The target was spore-associated protein A from Actinoplanes.

Target sequence: MLKTRIGAAAVALAAGVTTIATGSAPAIAADVNPYSASAICGSGYSVIDKQVSEGEYYMYLLYNSSNGKNCAVTLKQANLGTKTLTDVYLIGQKNAGAAEDYGKFEYYAGPVYLYAPNECIQWGGFATVGGSTYYYNSPWEHCG

Starting minibinder sequence: MKIELKNVKRKLPSFDDSGTEVPVKIVKSTADDGEVRFLATLGNDLFFWDADDPENENFQGDTPVFEEIVEVAKEVFEQ

The predicted pose of the binder on its target:
């Protein structure tokens, strides 16, 4: 992460880098998603799986052994602070049902929770970048 | 958001032409503003679409299977 600021009438010299526009209030947008999947899912949840698409999303599957629940989160890796279509889901293979969080979100979708003891799950979601959708869909896994 | 899951078996000739019914899981998500989306799994395949414009939201590649999945969703959710 590079801090850039400068304020002041930007175009000054020909000696190398020039120019930072005055009124650079937009520098508040983060280059990296500032949220943590563990913090979003809450106390007792630890990451057990993740799927990365660089520049689009990091998706996390978490588990809490004290309550037996799965948690899933999609962290956006582009368009942070701007509402874009984002999704995260958990689906049980047998009787656990499903959970999904879909909407136009600034930073992340989720958390979603699913109690699926002794049952495989599918998890995944998507993020939208440049009008395109980038997704992950797991196999049936984490069957215990 | 409201989540509804249907776990059904249907014949999907474009996926399996043996005449055997295959398990299909379809999740209907209704946002607080009333927007409806579907997410469906078929084995390891994922389909999802906007209820009012399925072609706009589908990026899974197998169009004939997708069209059959959309029809199953309409049937089981009475769309």
């Amino acid at each position: 992460m590079l801090k850039t600021r400068i304020g002041a009438a930007a175009v000054a010299l020909a000696a190398g880098v020039t120019t930072i526009a005055t009124g650079s209030a937009p520098a508040i947008a983060a280059d990296v998603n500032p949220y943590s999947a563990s913090a979003i899912c809450g106390s007792g949840y630890s990451v057990i799986d993740k799927q990365v698409s660089e520049g689009e999303y990091y998706m996390y599957l978490l588990y809490n052994s004290s309550n037996g629940k799965n948690c899933a989160v999609t962290l956006k890796q582009a368009n942070l602070g701007t509402k874009t279509l984002t999704d995260v889901y958990l689906i049980g293979q047998k009787n656990a049902g499903a959970a999904e969080d879909y909407g136009k979100f600034e930073y992340y979708a989720g958390p979603v929770y699913l109690y699926a003891p002794n049952e495989c799950i599918q998890w995944g979601g998507f993020a939208t970048v440049g009008g395109s959708t980038y997704y992950y869909n797991s196999p049936w896994e984490h069957c215990g | 958001m409201k989540i509804e899951l249907k776990n059904v078996k249907r014949k999907l000739p474009s996926f399996d032409d043996s005449g055997t019914e295959v398990p299909v899981k379809i999740v209907k998500s209704t946002a607080d503003d009333g927007e409806v989306r579907f997410l469906a799994t078929l084995g390891n395949d994922l389909f999802f679409w906007d209820a009012d414009d399925p072609e706009n939201e589908n990026f899974q590649g197998d169009t004939p299977v997708f069209e059959e999945i959309v029809e199953v969703a309409k049937e089981v959710f009475e769309q």

All structures and effects on binding described here came from computational prediction, not from laboratory measurement.

Introducing Leu5Met and Arg37Glu into the binder was predicted to lower binding sharply. Leu5, in the first strand, had rested on target Gly97 and Ala98, while Arg37, in the third, had hydrogen-bonded to target Tyr102 and lain against it and Phe126. The mutant could not be placed reliably on the target. Glutamate is shorter than arginine and suits aromatic faces less well, but neither mutation was tested alone.

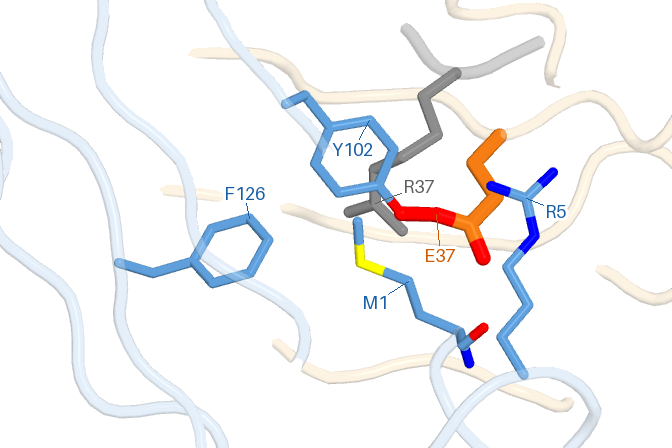
Arg37Glu near target Met1, Arg5, Tyr102 and Phe126, with the old side chain gray, the new one orange and target residues blue. These views use one predicted model apiece and draw its polar contacts as dashes; the text follows the consensus of the predictions, so the two can differ.

Predicted binding, given Glu35Gln, stayed about level, and the starting design remained the incumbent. This third-strand position only grazed target Tyr102 as either acid or amide, so its charge seemed to matter little in this design.

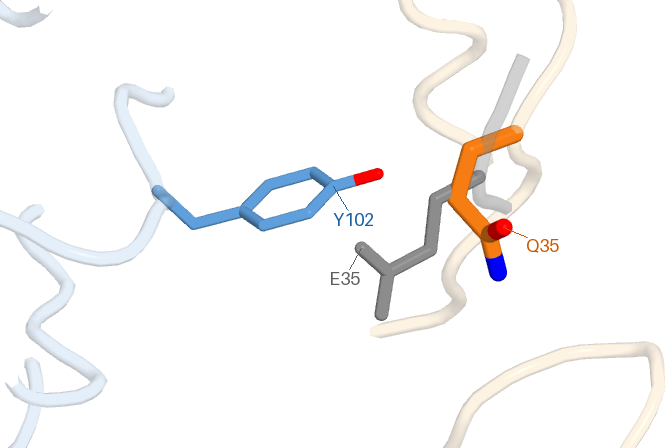
Glu35Gln beside target Tyr102.

Leu46Phe was evaluated next, and the prediction was unfavorable. In the binder's fourth strand, leucine had fitted against target Tyr89, Tyr135 and Asn137. Phenylalanine kept Tyr135 and Asn137 but lost Tyr89, suggesting that a flat, rigid ring filled this space less well than a branched aliphatic side chain.

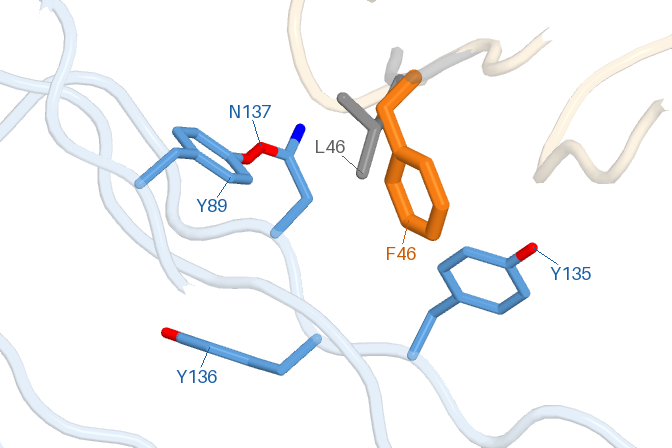
Leu46Phe among target Tyr89, Tyr135, Tyr136 and Asn137.

When Leu39Met was made, modelled recognition of the target deteriorated. The longer third-strand side chain kept leucine's contact with target Tyr89 and also reached Ile91. However, the binder shifted, and its Lys25 lost both its packing and its backbone hydrogen bond with target Gln93. The added reach may have come at the expense of the overall fit.

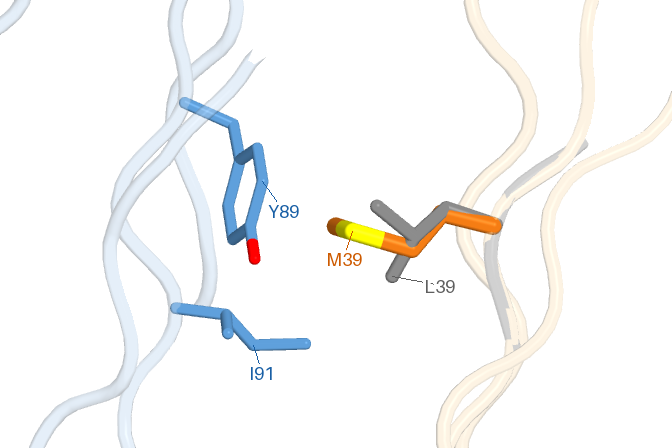
Leu39Met with target Tyr89 and Ile91, the old binder being superimposed on the new pose.

Introducing Thr41His was predicted to weaken binding severely. Threonine, in the binder's third strand, had nestled against target Gln122 and hydrogen-bonded to it, whereas with histidine no dependable binding mode emerged. The imidazole ring was probably too bulky for a site served by a compact hydroxyl-bearing residue.

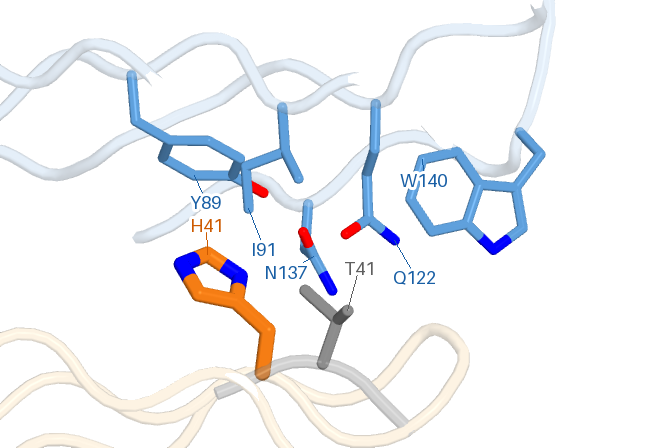
Thr41His among target Tyr89, Ile91, Gln122, Asn137 and Trp140.

With Phe48Val, computed binding dropped. The fourth-strand phenylalanine had covered target Phe126 and Thr133. Valine touched Phe126 and Tyr102 instead, while binder Met1, Ile3 and Leu5 each lost some contact. A small side chain was presumably a poor substitute for ring-to-ring packing.

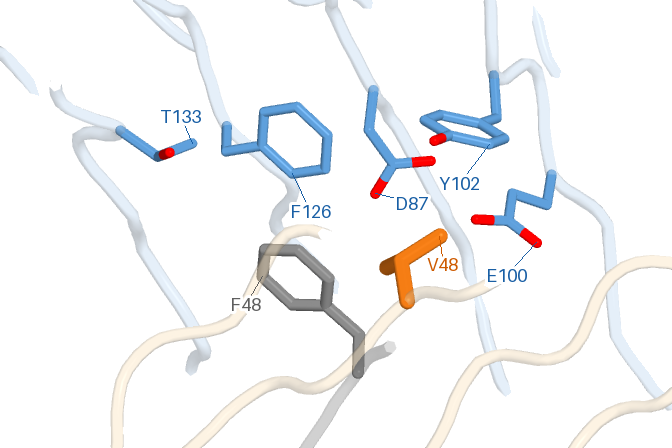
Phe48Val with target Asp87, Glu100, Tyr102, Phe126 and Thr133.

Phe48Ile was assessed at the same position, and the predicted effect was unfavorable. Isoleucine held on to target Phe126 but gave up Thr133. Although larger than valine, it too fell short, implying that hydrophobicity alone was not enough here.

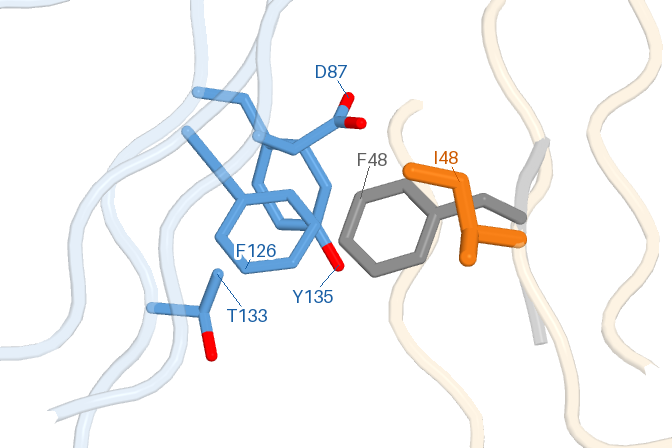
Phe48Ile with target Asp87, Phe126, Thr133 and Tyr135.

Once Ala31Lys was made, predicted recognition improved. The second-strand alanine had made no lasting contact with the target. Lysine lay along target Tyr102 and hydrogen-bonded to its backbone, so the gain plausibly came from a side chain long enough to offer both a hydrocarbon surface and a terminal donor. This mutant became the incumbent.

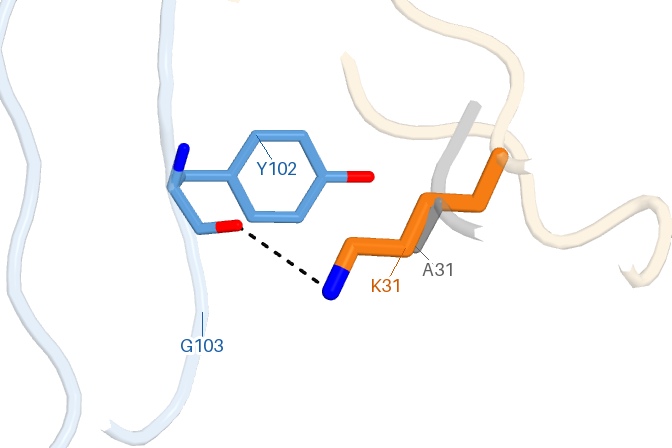
Ala31Lys beside target Tyr102 and Gly103.

Introducing Asn7Tyr together with Asp45Thr was predicted to lower binding drastically. Asn7, in the binder's first strand, had skimmed target Gln93 and Lys94, and Asp45, in the fourth, had used its backbone to hydrogen-bond to target Asn137. No convincing complex was obtained for the mutant. Crowding by tyrosine or disturbance of that backbone bond could each have been responsible.

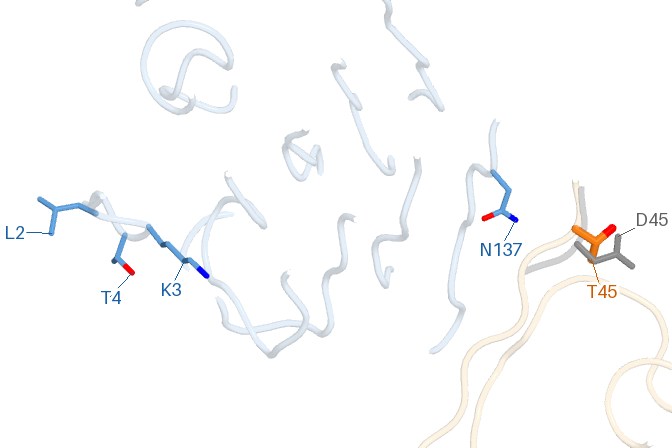
Asp45Thr with target Leu2, Lys3, Thr4 and Asn137.

Modelled binding, given Phe48Trp and Asn58His, fell. Tryptophan extended the incumbent's contact with target Phe126 to Thr133 and Tyr135, and the loop histidine brushed Thr133, where asparagine had made no steady contact. Binder Arg37 also gained salt bridges to target Asp87 and Glu100. These additions did not explain the decline, which could not be assigned to either mutation.

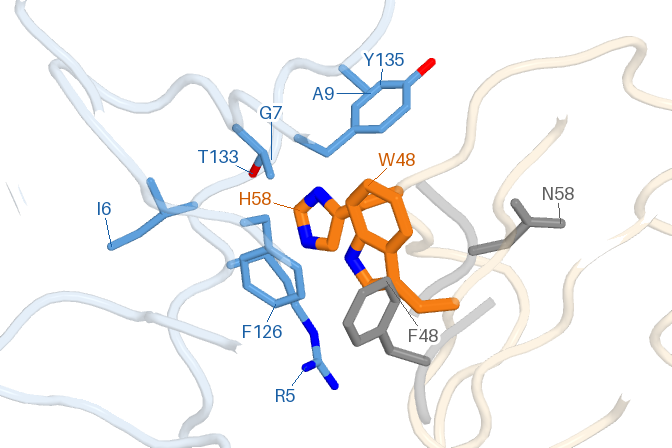
Phe48Trp and Asn58His with target residues including Phe126, Thr133 and Tyr135.

Lys25Tyr was evaluated, and the prediction was favorable. Like lysine, the second-strand tyrosine lay against target Ile91, Gln93 and Trp140 and hydrogen-bonded to the Gln93 backbone. The partners were thus unchanged, but a rigid aromatic ring may have covered this largely nonpolar patch better than a flexible, charged chain. Tyr25 joined Lys31 in the incumbent.

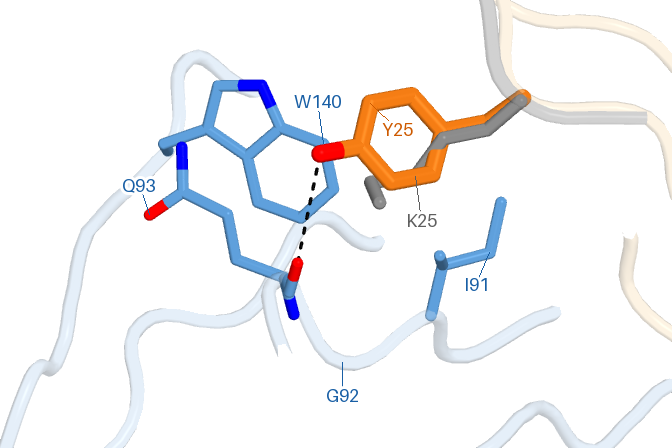
Lys25Tyr among target Ile91, Gly92, Gln93 and Trp140.

When the reversion Tyr25Lys was combined with Glu57Lys, computed recognition deteriorated greatly. Binder position 25 again kept its partners, but loop position 57 lost its faint contact with target Leu85, and binder Lys31 lost its hydrogen bond to the target's Tyr102 backbone. Given the preceding mutant, removing the tyrosine probably contributed, although the charge reversal may have added to the loss.

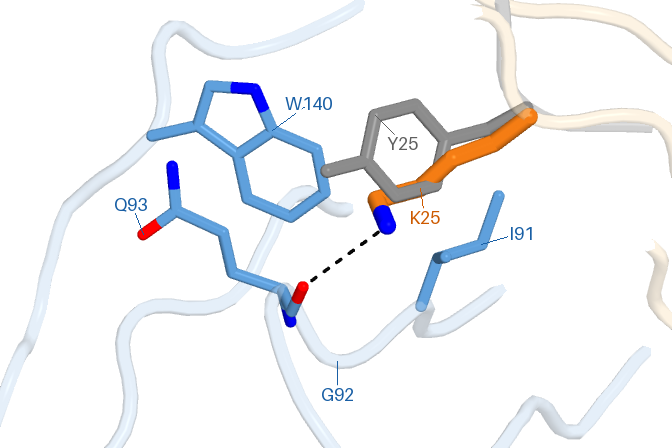
Tyr25Lys among target Ile91, Gly92, Gln93 and Trp140.

Introducing Phe48Val, this time alongside Lys31 and Tyr25, was predicted to reduce binding. Valine retained target Phe126 and lost Thr133, as isoleucine had done. The preference for phenylalanine therefore appeared to survive improvements elsewhere in the binder.

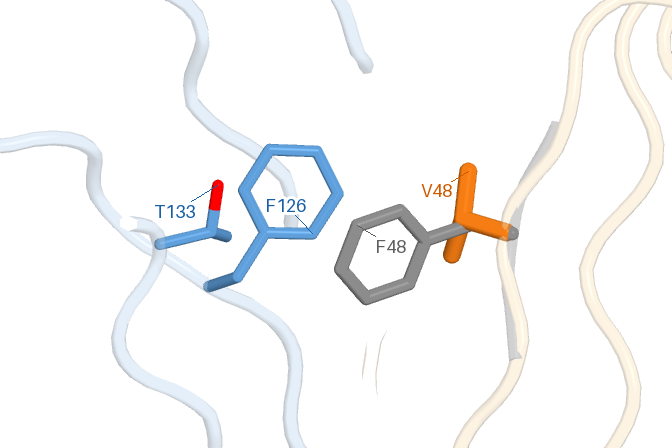
Phe48Val beside target Phe126 and Thr133.

Expected binding with Val27Ile stayed roughly level. Valine, in the binder's second strand, had touched target Ile91, and the extra carbon of isoleucine extended the contact to Ala98 and Glu100. There was apparently room for it but no clear benefit, and valine was retained.

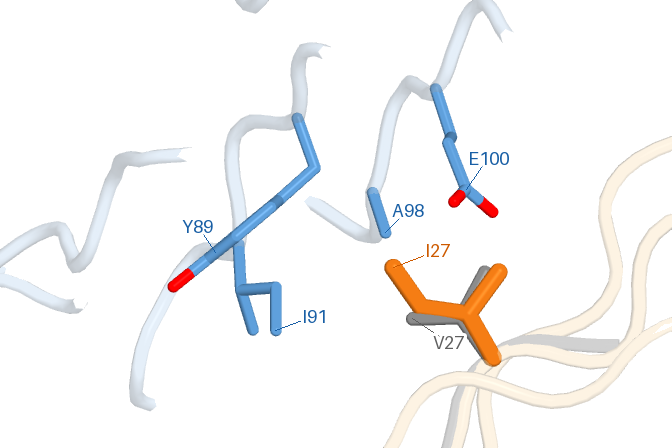
Val27Ile with target Tyr89, Ile91, Ala98 and Glu100.

The loop mutations Asn44Asp and Gln60Ser were evaluated together, and their predicted effect was favorable. Asp44, like asparagine, made only glancing contact around target Tyr135 and Asn137, and Ser60 sat against Tyr135 as glutamine had. Elsewhere, binder Glu35 gained a hydrogen bond to target Tyr102 and binder Asn58 met target Thr133, while the backbone of binder Gly43 lost its bond to target Gln122. The benefit may therefore have been indirect, and neither mutation could be credited alone. Both entered the incumbent.

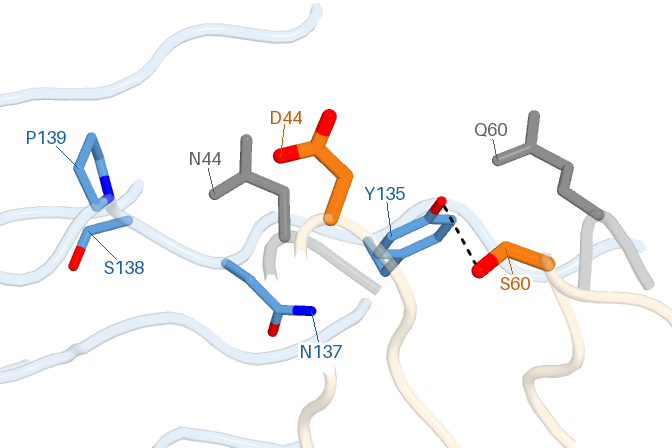
Gln60Ser and Asn44Asp with target Tyr135, Asn137, Ser138 and Pro139.

With Phe59Tyr in place, modelled recognition worsened. Neither residue at this loop position engaged the target steadily, yet binder Glu35 and Phe48 both lost their contacts with target Tyr102. The added hydroxyl may have altered the binder's own packing, but no direct contact accounted for the result.

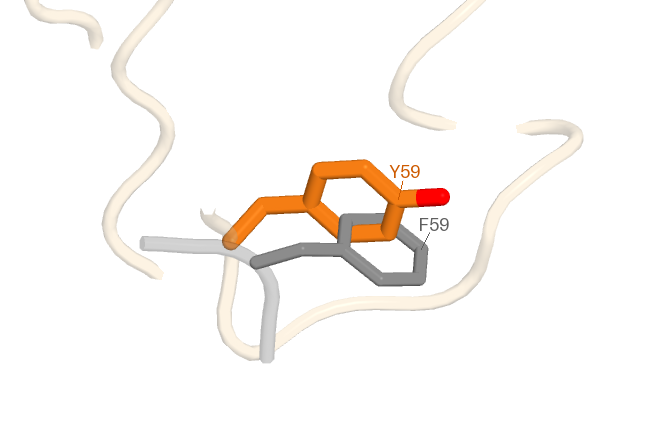
Phe59Tyr, with no target residue near enough to be drawn.

Introducing Leu5Phe and Glu35Arg was predicted to lower binding. Phenylalanine kept leucine's contacts with target Ile91, Gly97 and Ala98, whereas arginine abandoned glutamate's hydrogen bond to target Tyr102. Binder Tyr25 also lost its bond to the target's Gln93 backbone. Either the bulkier ring or the charge reversal could have unsettled the interface.

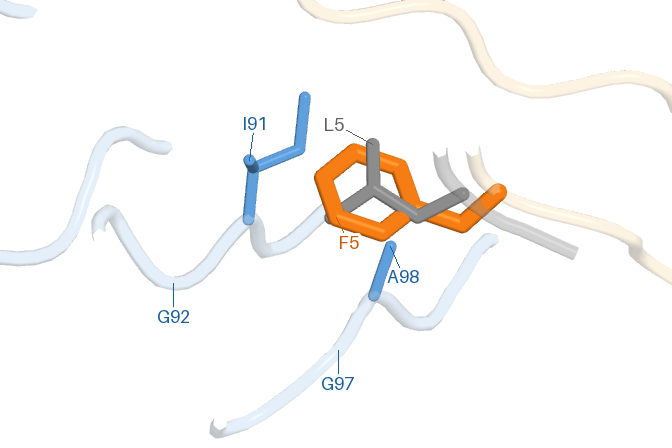
Leu5Phe with target Ile91, Gly92, Gly97 and Ala98.

Computed binding, given Asn7Leu, dropped steeply. In the incumbent, binder Asn7 had come to hydrogen-bond to the backbone of target Gln93. Leucine, similar in size but without a polar group, made only marginal contact with that residue. The amide thus seemed important, which was also consistent with the earlier mutant containing Asn7Tyr.

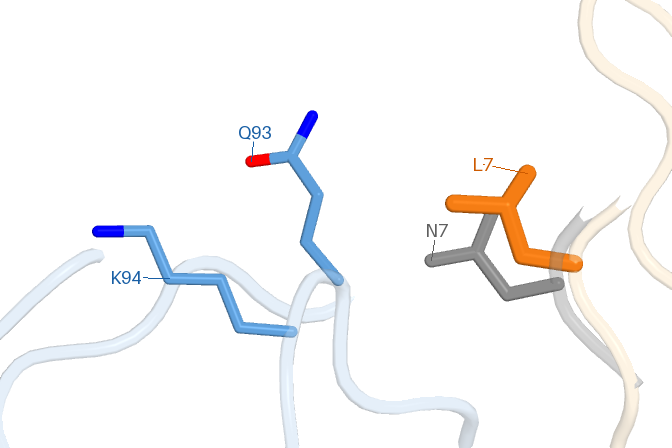
Asn7Leu beside target Gln93 and Lys94.

Met1Leu was evaluated, and the prediction was unfavorable. The binder's N-terminal methionine had lain on target Tyr102, whereas leucine left that ring and merely brushed Glu100. Binder Glu35 and Phe48 lost Tyr102 as well, suggesting that the longer, unbranched side chain helped to hold this cluster together.

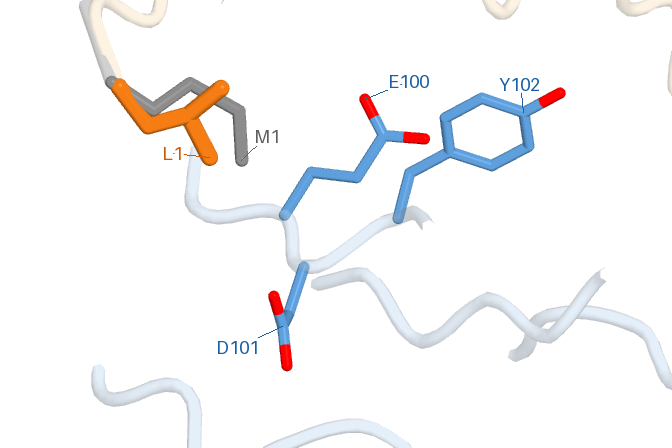
Met1Leu with target Glu100, Asp101 and Tyr102.

The best design overall carried Lys25Tyr, Ala31Lys, Asn44Asp and Gln60Ser. It was predicted to bind far better than the starting design, through a confidently modelled interface.

Final minibinder sequence: MKIELKNVKRKLPSFDDSGTEVPVYIVKSTKDDGEVRFLATLGDDLFFWDADDPENENFSGDTPVFEEIVEVAKEVFEQ

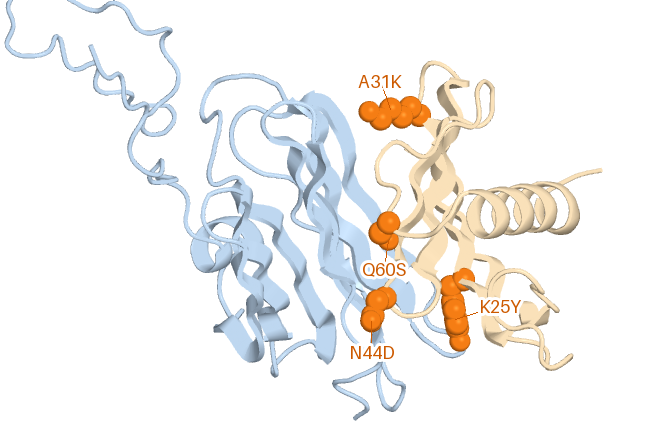
The final complex, with the target pale blue, the binder pale orange and the side chains that differ from the start as orange spheres.

Taken together, the predictions favored a binder sheet that covered the target's exposed aromatic and aliphatic side chains and added hydrogen bonds around them. At target Tyr102, they favored long side chains, namely binder Met1 and Lys31, with Glu35 and Arg37 also in contact. At target Ile91, Gln93 and Trp140, they favored an aromatic residue at binder position 25, supported by Asn7 bonding to the Gln93 backbone, with Leu5 and either valine or isoleucine at position 27 covering Ile91 and Ala98. Target Tyr89 was best served by leucines at binder positions 39 and 46, target Gln122 by the small, polar Thr41, and target Phe126 by Phe48. Near target Tyr135, the binder's Asp44 and Ser60 were favored as a pair.

The predictions argued against rings at binder positions 41 and 46, methionine at 39, smaller aliphatic residues at 48, leucine at 1 or 7, and a hydroxyl on Phe59. Charge reversals at 35, 37 and 57 occurred only in unfavorable double mutants and remained suspect rather than excluded. Wider contact was not in itself a guide to better predicted binding, since the clearest single gains came from reaching an available backbone group and from changing the chemistry of a contact already in place.